# Designing a Minibinder Against an Oceanospirillales Acyl-CoA Thioesterase

The target is an acyl-CoA thioesterase from Oceanospirillales, and the sequence shown may be one domain of it.

Target sequence: MNATQHSEYSLTLTQAIQWGEMDSFNHVNNTVYFKYFENARIAYFDKTGINQLMQLKKVGPILGSTECKFLAPLTYPDTIDICTRITAIKSKRFTMQYMVYSQQLEKAVAIGSGEIIYFDYLNSQTAEIPQEILENINHIESKRLAL

Starting binder, 82 residues: NDFESEEEFAEIFDEDGDDDIETLLNIWMQAFRISLQIIEEEYKKNGDSKEFFEFARKVLSKNKKRFPVLLAYIEEKKKENQ

Co-folded model of the target and the binder:
């Protein structure tokens, strides 16, 4: 279940929205929210070593599915907090959950999720999440749960 | 059927997942595209070299092995829906 409060998430990425992200109805286009999710996912992965291990060994994540629930429109100018956490960790996959918070509106404007599956791109097969990565993920998530 | 075929089947399918066939095909399409990108990156590094062609052959050979196993999976799901 996605939450709409910052304390429910383990990493926050803050960024300004861009004028060019708006459509002709003067709101950020719905497809752009998946890019916001991707930005926060990459930032999370950087903290775990996932991106480095992918570069070195070509074993890393693939996005199996993603969804977004749109709660309120975004309009330029605004600054958003893109919050993320990892849940439901299994041997070869985990769930990421997201919340986009508008600083101008002072509320969540979207929540979402994605399934991340670990894959060995050299051998064309699913892979178990490396233990080092699991330890790093658990470290990040344990800080959230300790509050 | 030999022991190796059963291990290859298990390696393709993520026992932790409950993905429908559309999702599985999409995942494998994305994975194949990324594998080709990795081969392209190796070409930029090594060019027309013995190292490049051996690397590309190994990666493509692993991808090739997935098609019979994926076909077997699809045939099994077809039987379940009959």
């Amino acid at each position: 279940m996605n939450a709409t409060q910052h304390s429910e998430y383990s990493l926050t990425l803050t960024q300004a929205i861009q004028w060019g992200e708006m459509d002709s109805f003067n709101h950020v286009n719905n497809t752009v929210y998946f890019k916001y999710f991707e930005n926060a996912r990459i930032a999370y992965f950087d903290k775990t070593g996932i991106n480095q291990l992918m570069q070195l060994k070509k074993v890393g994540p693939i996005l199996g599915s993603t969804e977004c629930k749109f709660l309120a429109p975004l309009t330029y100018p605004d600054t958003i907090d893109i919050c993320t956490r990892i849940t439901a960790i299994k041997s070869k996959r985990f769930t990421m959950q997201y919340m986009v918070y508008s600083q101008q509106l002072e509320k969540a404007v979207a929540i979402g999720s994605g399934e991340i599956i670990y894959f060995d791109y050299l051998n064309s097969q699913t892979a178990e999440i490396p233990q080092e990565i699991l330890e790093n993920i658990n470290h990040i998530e344990s800080k959230r749960l300790a509050l | 059927n030999d022991f190796e075929s059963e291990e290859e089947f298990a390696e393709i399918f993520d026992e932790d997942g409950d993905d429908d066939i559309e999702t599985l095909l999409n995942i494998w399409m994305q994975a194949f595209r990324i594998s080709l990108q990795i081969i392209e990156e190796e070409y930029k590094k090594n060019g027309d070299s013995k190292e490049f062609f051996e690397f590309a052959r190994k990666v493509l050979s692993k991808n090739k092995k997935r098609f019979p196993v994926l076909l077997a999976y699809i045939e099994e799901k077809k039987k379940e829906n009959q």

All structures and outcomes below are computed by a structure prediction model, and none has been checked by experiment.

## Round 1: the acidic loop and the end of helix 2

Four mutations go in together: aspartate 16 to tyrosine, aspartate 19 to glutamate, isoleucine 38 to glutamate and glutamate 41 to isoleucine. Predicted binding is sharply reduced, so the starting design remains the best design so far. In it, the binder's loop residue Asp16 hydrogen-bonds to target Ser91 and to the backbone of Ser91 and Lys92, while Asp19 forms a salt bridge with target Arg93. On helix 2, Ile38 rests against target Lys58 and Tyr121, and Glu41 pairs with Lys58. The variant has no reliable placement on the target, so its new contacts cannot be read. One likely factor is charge, since isoleucine at 41 cannot pair with Lys58, but four changes at once leave the blame shared.

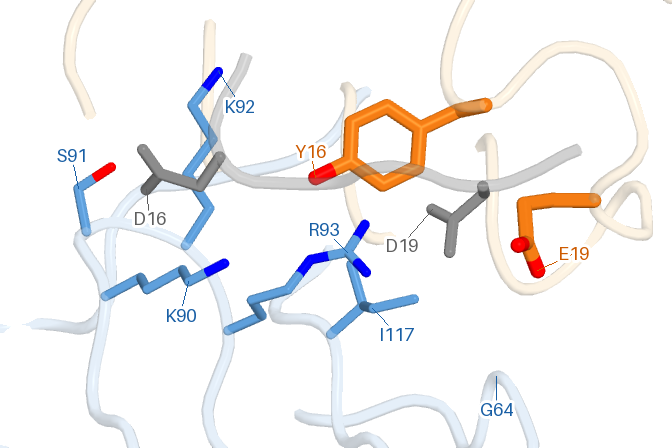
Aspartate 16 to tyrosine and aspartate 19 to glutamate, laid onto the earlier design's pose, with old side chains gray, new ones orange and target residues Gly64, Lys90, Ser91, Lys92, Arg93 and Ile117 blue. Here and below, any dashes link polar atoms that lie close in one sampled model; the text follows the consensus of the predictions, so the two can differ.

## Round 2: two positions on helix 2

Glutamine 30 becomes tryptophan and isoleucine 38 becomes glutamate. The predicted effect is strongly negative, and the pair is dropped. Gln30 of the binder lies against target Ile62 and its side chain hydrogen-bonds to the backbone of Leu63; Ile38 covers Lys58 and Tyr121. Again the model gives no dependable pose for the variant. Tryptophan is far bulkier than glutamine and lacks its amide, which may cost the contact with Leu63. The mutation at 38 also appeared in round 1, so it is equally suspect.

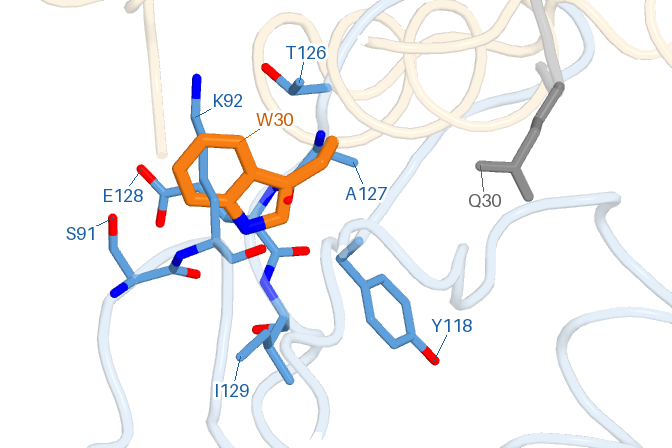
Glutamine 30 to tryptophan, laid onto the earlier design's pose, with target residues Ser91, Lys92, Tyr118, Thr126, Ala127, Glu128 and Ile129.

## Round 3: the middle of helix 2

This round combines alanine 31 to tyrosine with isoleucine 34 to valine. Predicted binding is again much reduced, and the starting design stays in place. Ala31 sits on helix 2 against target Phe119, and Ile34, one turn further along, against Tyr121. Neither contact can be traced in the variant, whose position on the target is uncertain. Valine is only a little smaller than isoleucine, whereas tyrosine is much larger than alanine, so crowding near Phe119 is a plausible cause, though not an isolated one.

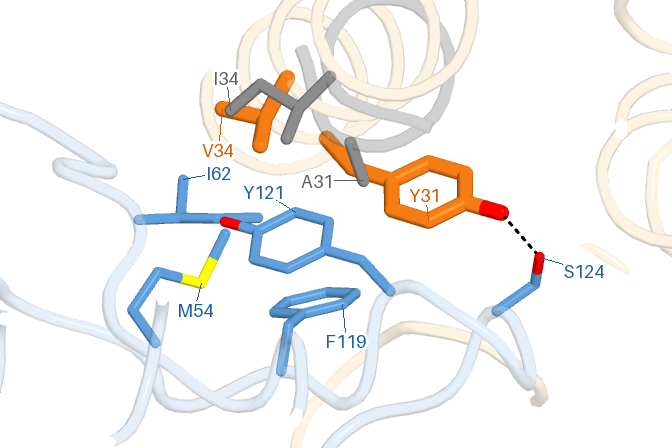
Alanine 31 to tyrosine and isoleucine 34 to valine, with target residues Met54, Ile62, Phe119, Tyr121 and Ser124.

## Round 4: helix 2 with one change on helix 3

The mutations are isoleucine 27 to valine, glutamine 30 to histidine, alanine 31 to glutamine and lysine 62 to arginine. Together they have a large negative predicted effect and are not kept. Ile27 fills a greasy patch formed by target Ile62, Gly64 and Ile117. Gln30 and Ala31 make the contacts described above, and Lys62, on helix 3, lies along target Asn123. With no trustworthy pose, the fate of each contact is unknown. Position 31 once more receives a larger side chain, this time a polar one, which may suit the aromatic face of Phe119 poorly.

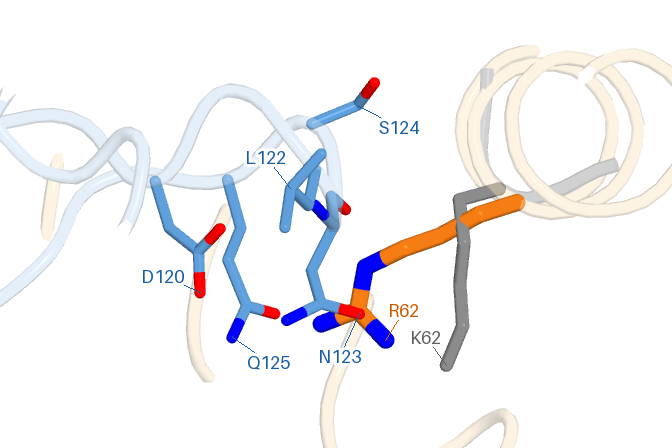
Lysine 62 to arginine, laid onto the earlier design's pose, with target residues Asp120, Leu122, Asn123, Ser124 and Gln125.

## Round 5: neighbours on helix 2

Glutamine 30 and alanine 31 both become tyrosine. Predicted binding falls steeply, leaving the best design so far unchanged. The originals divide the work: Gln30 reaches Ile62 and the backbone of Leu63, while Ala31 allows a close approach to Phe119. The variant's pose is too uncertain to show what replaces them. Two adjacent large rings probably need more room than this surface offers, but the round cannot say which of the two does more harm.

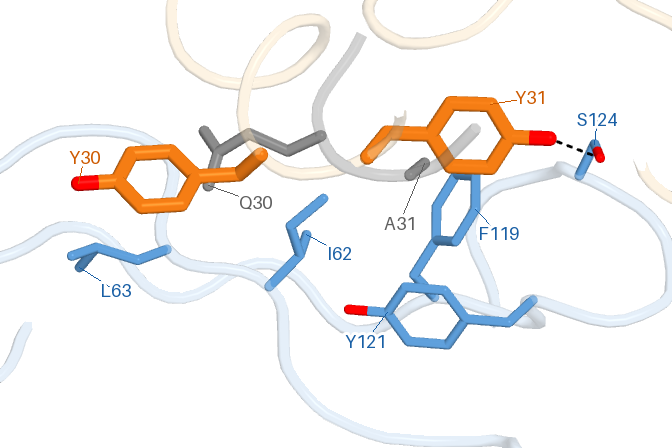
Glutamine 30 and alanine 31, both to tyrosine, with target residues Ile62, Leu63, Phe119, Tyr121 and Ser124.

## Round 6: changes across all three helices

Glutamate 11 to aspartate, aspartate 14 to glutamate, alanine 31 to glutamine and lysine 62 to leucine are made together. The predicted effect is strongly negative, and none is carried forward. Glu11, on helix 1, only grazes target Lys92, Gln125 and Thr126. Asp14, in the loop after it, does more, lying on Lys92 and forming a salt bridge with Arg93. Ala31 and Lys62 meet Phe119 and Asn123. No new contacts can be assigned. Glutamate keeps the charge at 14 but is longer than aspartate, so it may not settle in the same place; alanine 31 to glutamine is a second suspect, shared with round 4.

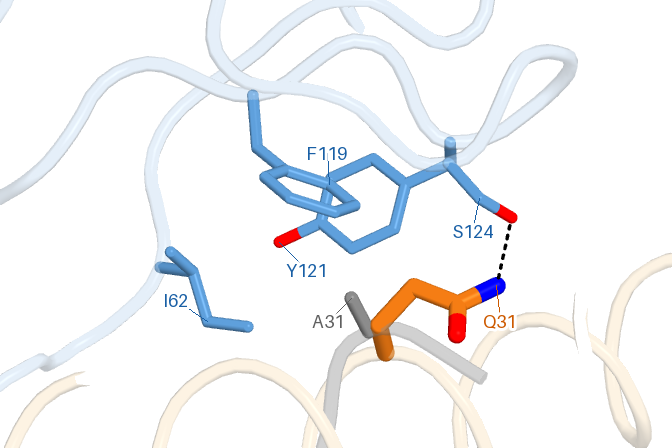
Alanine 31 to glutamine, with target residues Ile62, Phe119, Tyr121 and Ser124.

## Round 7: four polar positions

Glutamate 11, aspartate 16 and serine 35 all become glutamine, and arginine 66 becomes asparagine. Predicted binding is improved, and all four mutations are carried forward. Gln11 still only grazes the target. Gln16 keeps a hydrogen bond to Ser91 but loses the others Asp16 made. On helix 2, Gln35 retains Ser35's hydrogen bond to the backbone of Tyr121 and also lies against that ring. On helix 3, Asn66 bonds to Ser124, both side chain and backbone, giving up Arg66's reach to Asn123 and Gln125. Elsewhere, the backbone of Ala10 gains a hydrogen bond to Lys92. The longer side chain at 35 may help by covering more of Tyr121, but the gain belongs to the set.

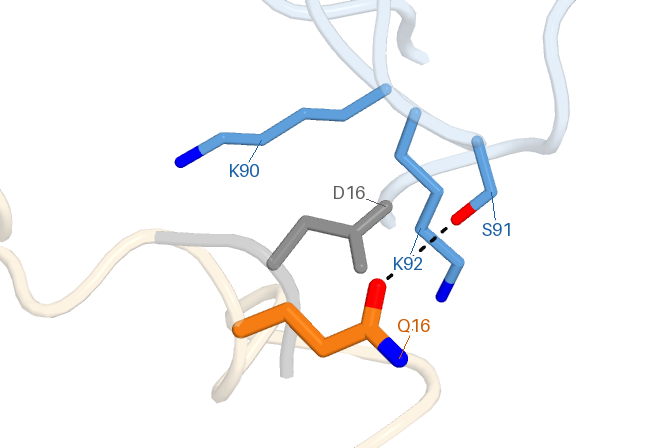
Aspartate 16 to glutamine, with target residues Lys90, Ser91 and Lys92.

## Round 8: one loop and one helix position

Aspartate 19 to histidine is paired with glutamine 30 to arginine. Predicted binding is reduced, and the design from round 7 stands. His19 still hydrogen-bonds to target Arg93, but the salt bridge is gone. Arg30 keeps both of Gln30's contacts, with Ile62 and the backbone of Leu63. The backbone hydrogen bond from Ala10 to Lys92 is also lost. The likeliest reason is that histidine lacks aspartate's full negative charge opposite Arg93, although arginine at 30 cannot be cleared.

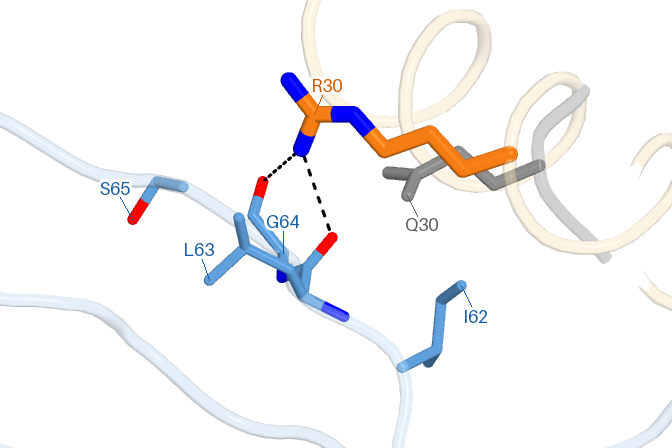
Glutamine 30 to arginine, with target residues Ile62, Leu63, Gly64 and Ser65.

## Round 9: a single change on helix 3

Asparagine 63 to isoleucine is made alone. The predicted effect is strongly positive, and Ile63 joins the best design so far. Asn63 had hydrogen-bonded to target Ser124; Ile63 merely grazes it. In the loop, the side chain of Gln16 gains a hydrogen bond to the backbone of Lys92, while Ala10 loses its backbone bond to the same residue. Because nothing else changed, the gain can be credited to this mutation, yet the contacts do not explain its size.

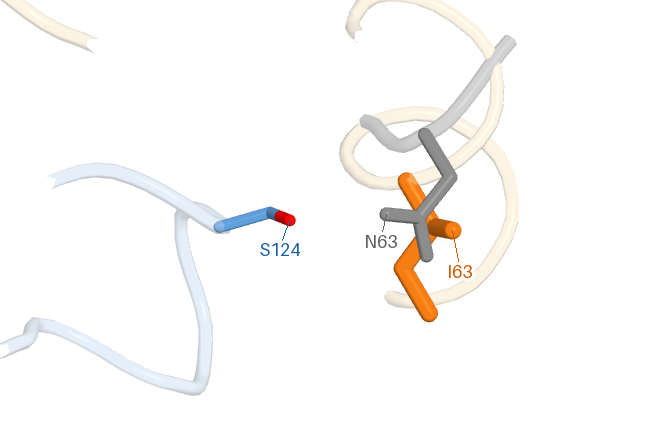
Asparagine 63 to isoleucine, with target residue Ser124.

## Round 10: a single change on helix 1

Isoleucine 12 becomes leucine. Predicted binding is essentially unchanged, so the mutation is not adopted. Ile12 lightly touches target Ser124, Gln125 and Thr126; Leu12 touches Ser124 and Thr126 just as lightly. The two side chains are similar in size and equally greasy, which fits the flat result.

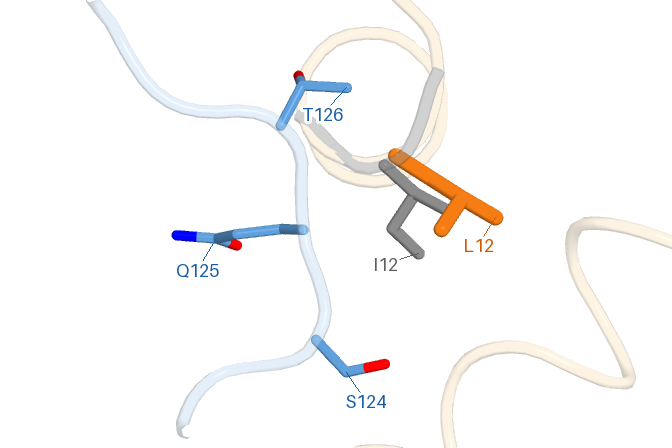
Isoleucine 12 to leucine, with target residues Ser124, Gln125 and Thr126.

## Round 11: greasy positions and Lys62

Isoleucine 12 to threonine, phenylalanine 13 to leucine, isoleucine 38 to serine and lysine 62 to histidine form the next set. Predicted binding drops severely, and the design from round 9 is kept. Ile12 and Phe13 make only light contact, the latter with target Thr126. Ile38 does more, covering Lys58 and Tyr121, and Lys62 lies on Asn123. The variant's pose is unresolved. Serine is small and polar, so it probably cannot replace isoleucine's greasy cover over Tyr121, but three other changes share the result.

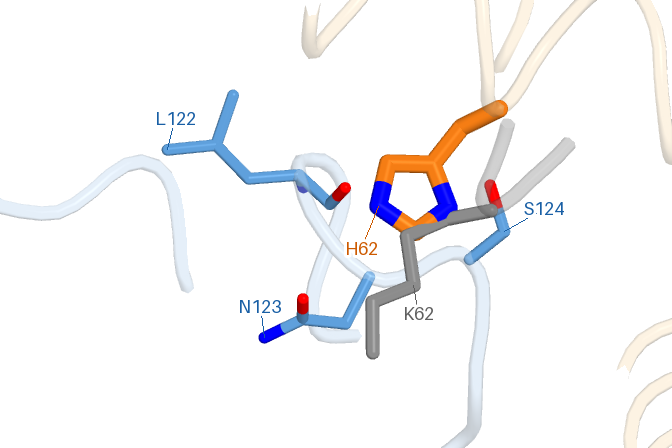
Lysine 62 to histidine, with target residues Leu122, Asn123 and Ser124.

## Round 12: both ends of the interface

Four mutations are combined: alanine 10 to leucine, aspartate 14 to isoleucine, glutamine 30 to alanine and glutamate 41 to aspartate. The predicted effect is negative, and the set is set aside. Here the pose is readable. Leu10 and Ile14 have no lasting contact with the target, so the salt bridge from Asp14 to Arg93 disappears. Ala30 still touches Ile62 but loses the hydrogen bond to the backbone of Leu63. Asp41 no longer pairs with Lys58. Backbone hydrogen bonds from Gln11 to Thr126 and from Gln16 to Lys90 vanish too. The loss of two charge pairs is a reasonable explanation, without singling out either one.

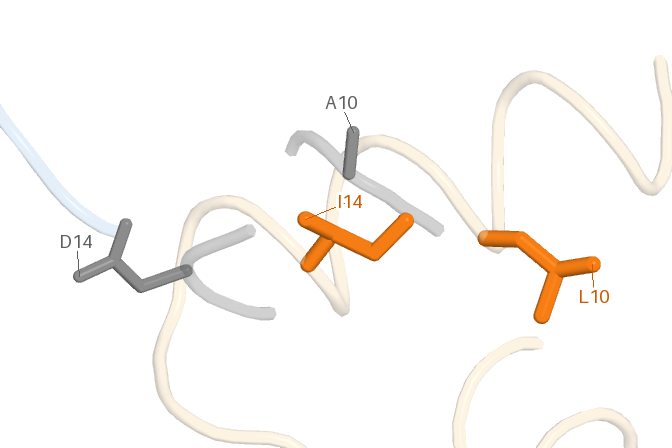
Aspartate 14 to isoleucine and alanine 10 to leucine, with the old binder laid onto the new pose and no target residue close enough to be drawn.

## Round 13: the loop and helix 3

Aspartate 14 becomes serine and asparagine 66 becomes glutamine. Predicted binding is reduced, and neither mutation is retained. Ser14 makes no stable contact where Asp14 had lain on Lys92 and Arg93 and paired with the latter. Gln66 keeps the hydrogen bond to the backbone of Ser124 but loses the one to its side chain. Nearby, Gln11 loses its backbone bond to Thr126, and Gln16 its bonds to Lys90 and Ser91. Serine has no charge to offer Arg93, which probably matters, though the change at 66 may contribute.

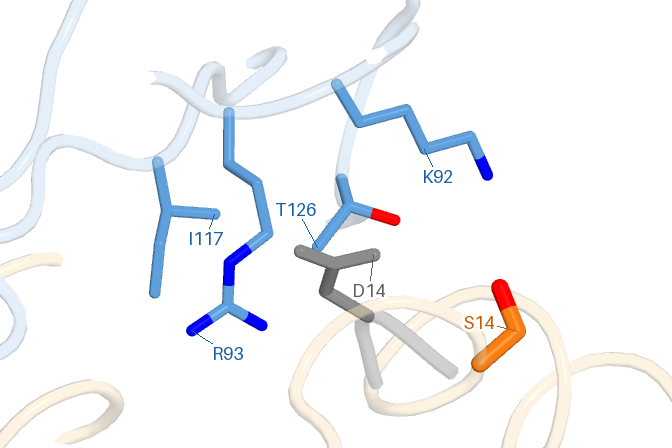
Aspartate 14 to serine, with target residues Lys92, Arg93, Ile117 and Thr126.

## Round 14: the loop and helix 2

Glutamine 16 to aspartate, which restores the starting residue, comes with tryptophan 28 to methionine. Predicted binding is improved, and both mutations are carried forward. Asp16 keeps a hydrogen bond to Ser91 but loses Gln16's contacts with Lys90 and the backbone of Ser91 and Lys92. Trp28, on helix 2, had no lasting target contact in the best design so far, and Met28 has none either. Ile27 moves from Gly64 onto Phe119, and Gln11 loses a backbone bond to Thr126. On balance contacts are lost, so they do not explain the gain, and the two mutations cannot be separated.

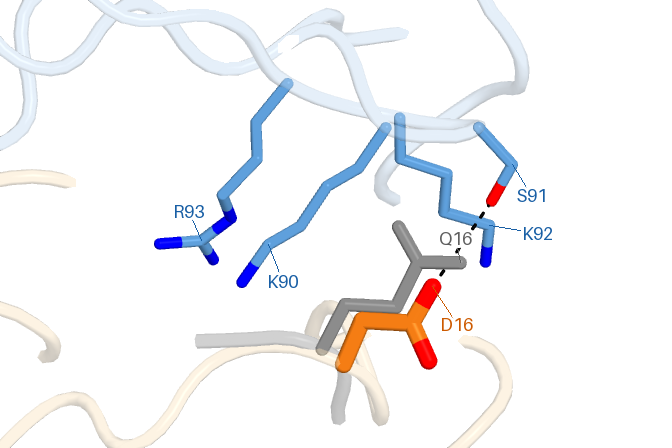
Glutamine 16 to aspartate, with target residues Lys90, Ser91, Lys92 and Arg93.

## Round 15: helix 1, the loop and helix 3

The mutations are alanine 10 to arginine, glutamine 11 to aspartate, aspartate 14 to glutamate and valine 59 to lysine. Predicted binding is greatly reduced, and the design from round 14 stays. Arg10 makes no lasting contact, and Asp11 only grazes Lys92. Glu14 loses everything Asp14 had: the salt bridge with Arg93, the cover over Lys92 and a backbone hydrogen bond to Thr126. Lys59 now lies on Leu122, but Phe55 leaves that residue. Neighbouring Glu15 picks up Ser91 and Lys92, evidently without compensating. Glutamate's extra length may carry the charge away from Arg93, in keeping with round 6, where the same change was also part of a losing set.

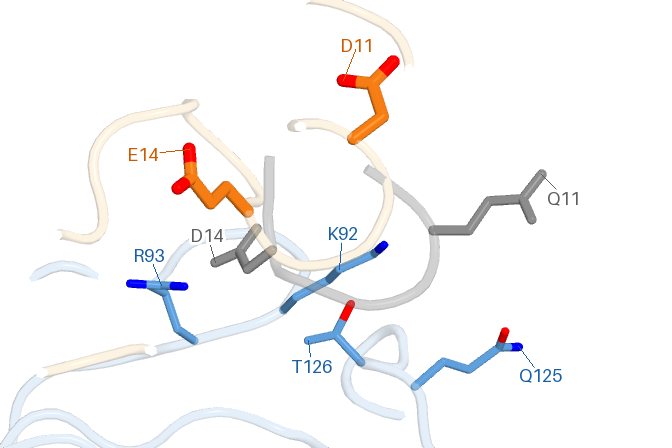
Aspartate 14 to glutamate and glutamine 11 to aspartate, with target residues Lys92, Arg93, Gln125 and Thr126.

## Round 16: a single change on helix 3

Lysine 62 to tyrosine is made alone. Predicted binding is reduced, and lysine is kept. Both side chains lie on target Asn123, so the local contact survives. The only other shift is at Ile27, which returns to Gly64 and leaves Phe119. The mutation itself is responsible, but these contacts give no clear reason.

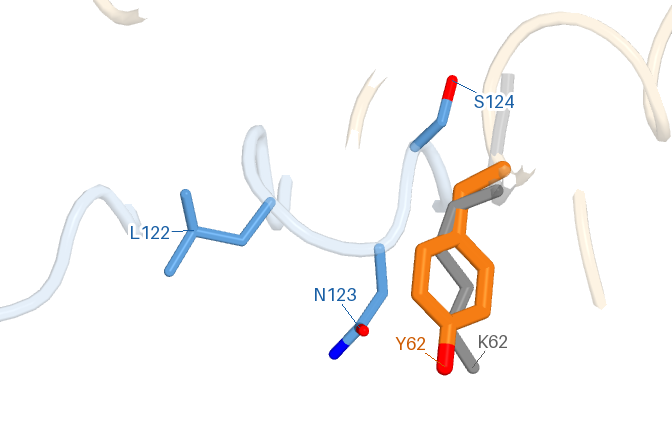
Lysine 62 to tyrosine, with target residues Leu122, Asn123 and Ser124.

## The final design

The design from round 14 is the overall best, with predicted binding far better than the start. It differs from the starting binder by Gln11, Met28, Gln35, Ile63 and Asn66.

Final binder: NDFESEEEFAQIFDEDGDDDIETLLNIMMQAFRIQLQIIEEEYKKNGDSKEFFEFARKVLSKIKKNFPVLLAYIEEKKKENQ

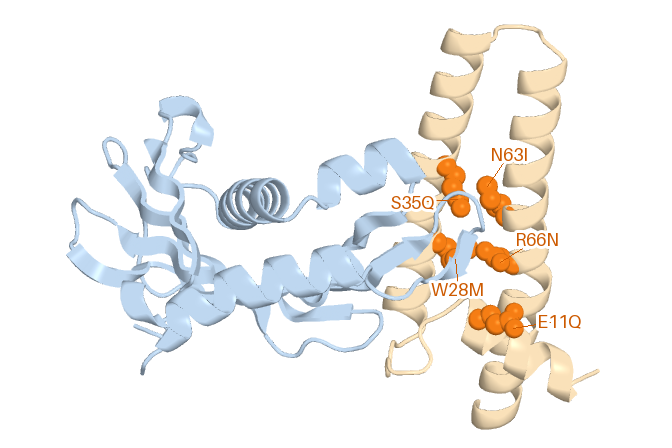
The whole final complex, with the target pale blue, the binder pale orange and the side chains that differ from the start shown as orange spheres.

## What this target wants from a binder

The predictions favor short acidic side chains in the loop facing the target's Lys92 and Arg93. Asp14 is the clearest case: isoleucine, serine and glutamate all lose there, though always alongside other mutations. Asp19 also pairs with Arg93, and its replacements fare badly in sets. Position 16 is more tolerant, since both aspartate and glutamine occur in improved designs.

Helix 2 carries the greasy centre. Ile27, Ala31, Ile34 and Ile38 cover Ile62, Ile117, Phe119 and Tyr121. The predictions favor keeping 31 small and 38 greasy; tyrosine or glutamine at 31, and glutamate or serine at 38, appear only in losing sets. Gln30 suits the edge by Ile62 and Leu63, Gln35 suits Tyr121, and Glu41 suits Lys58, where even aspartate loses the contact.

On helix 3, isoleucine at 63 is the best-supported change, because it was tested alone. Lysine at 62 is favored over tyrosine on the same footing, and asparagine at 66 serves Ser124 well. What to avoid is bulk beside Phe119, polar groups over Tyr121, and loss of the acids opposite Arg93. The two gains the contacts leave unexplained, in rounds 9 and 14, are a reminder that counting contacts alone is a poor guide here.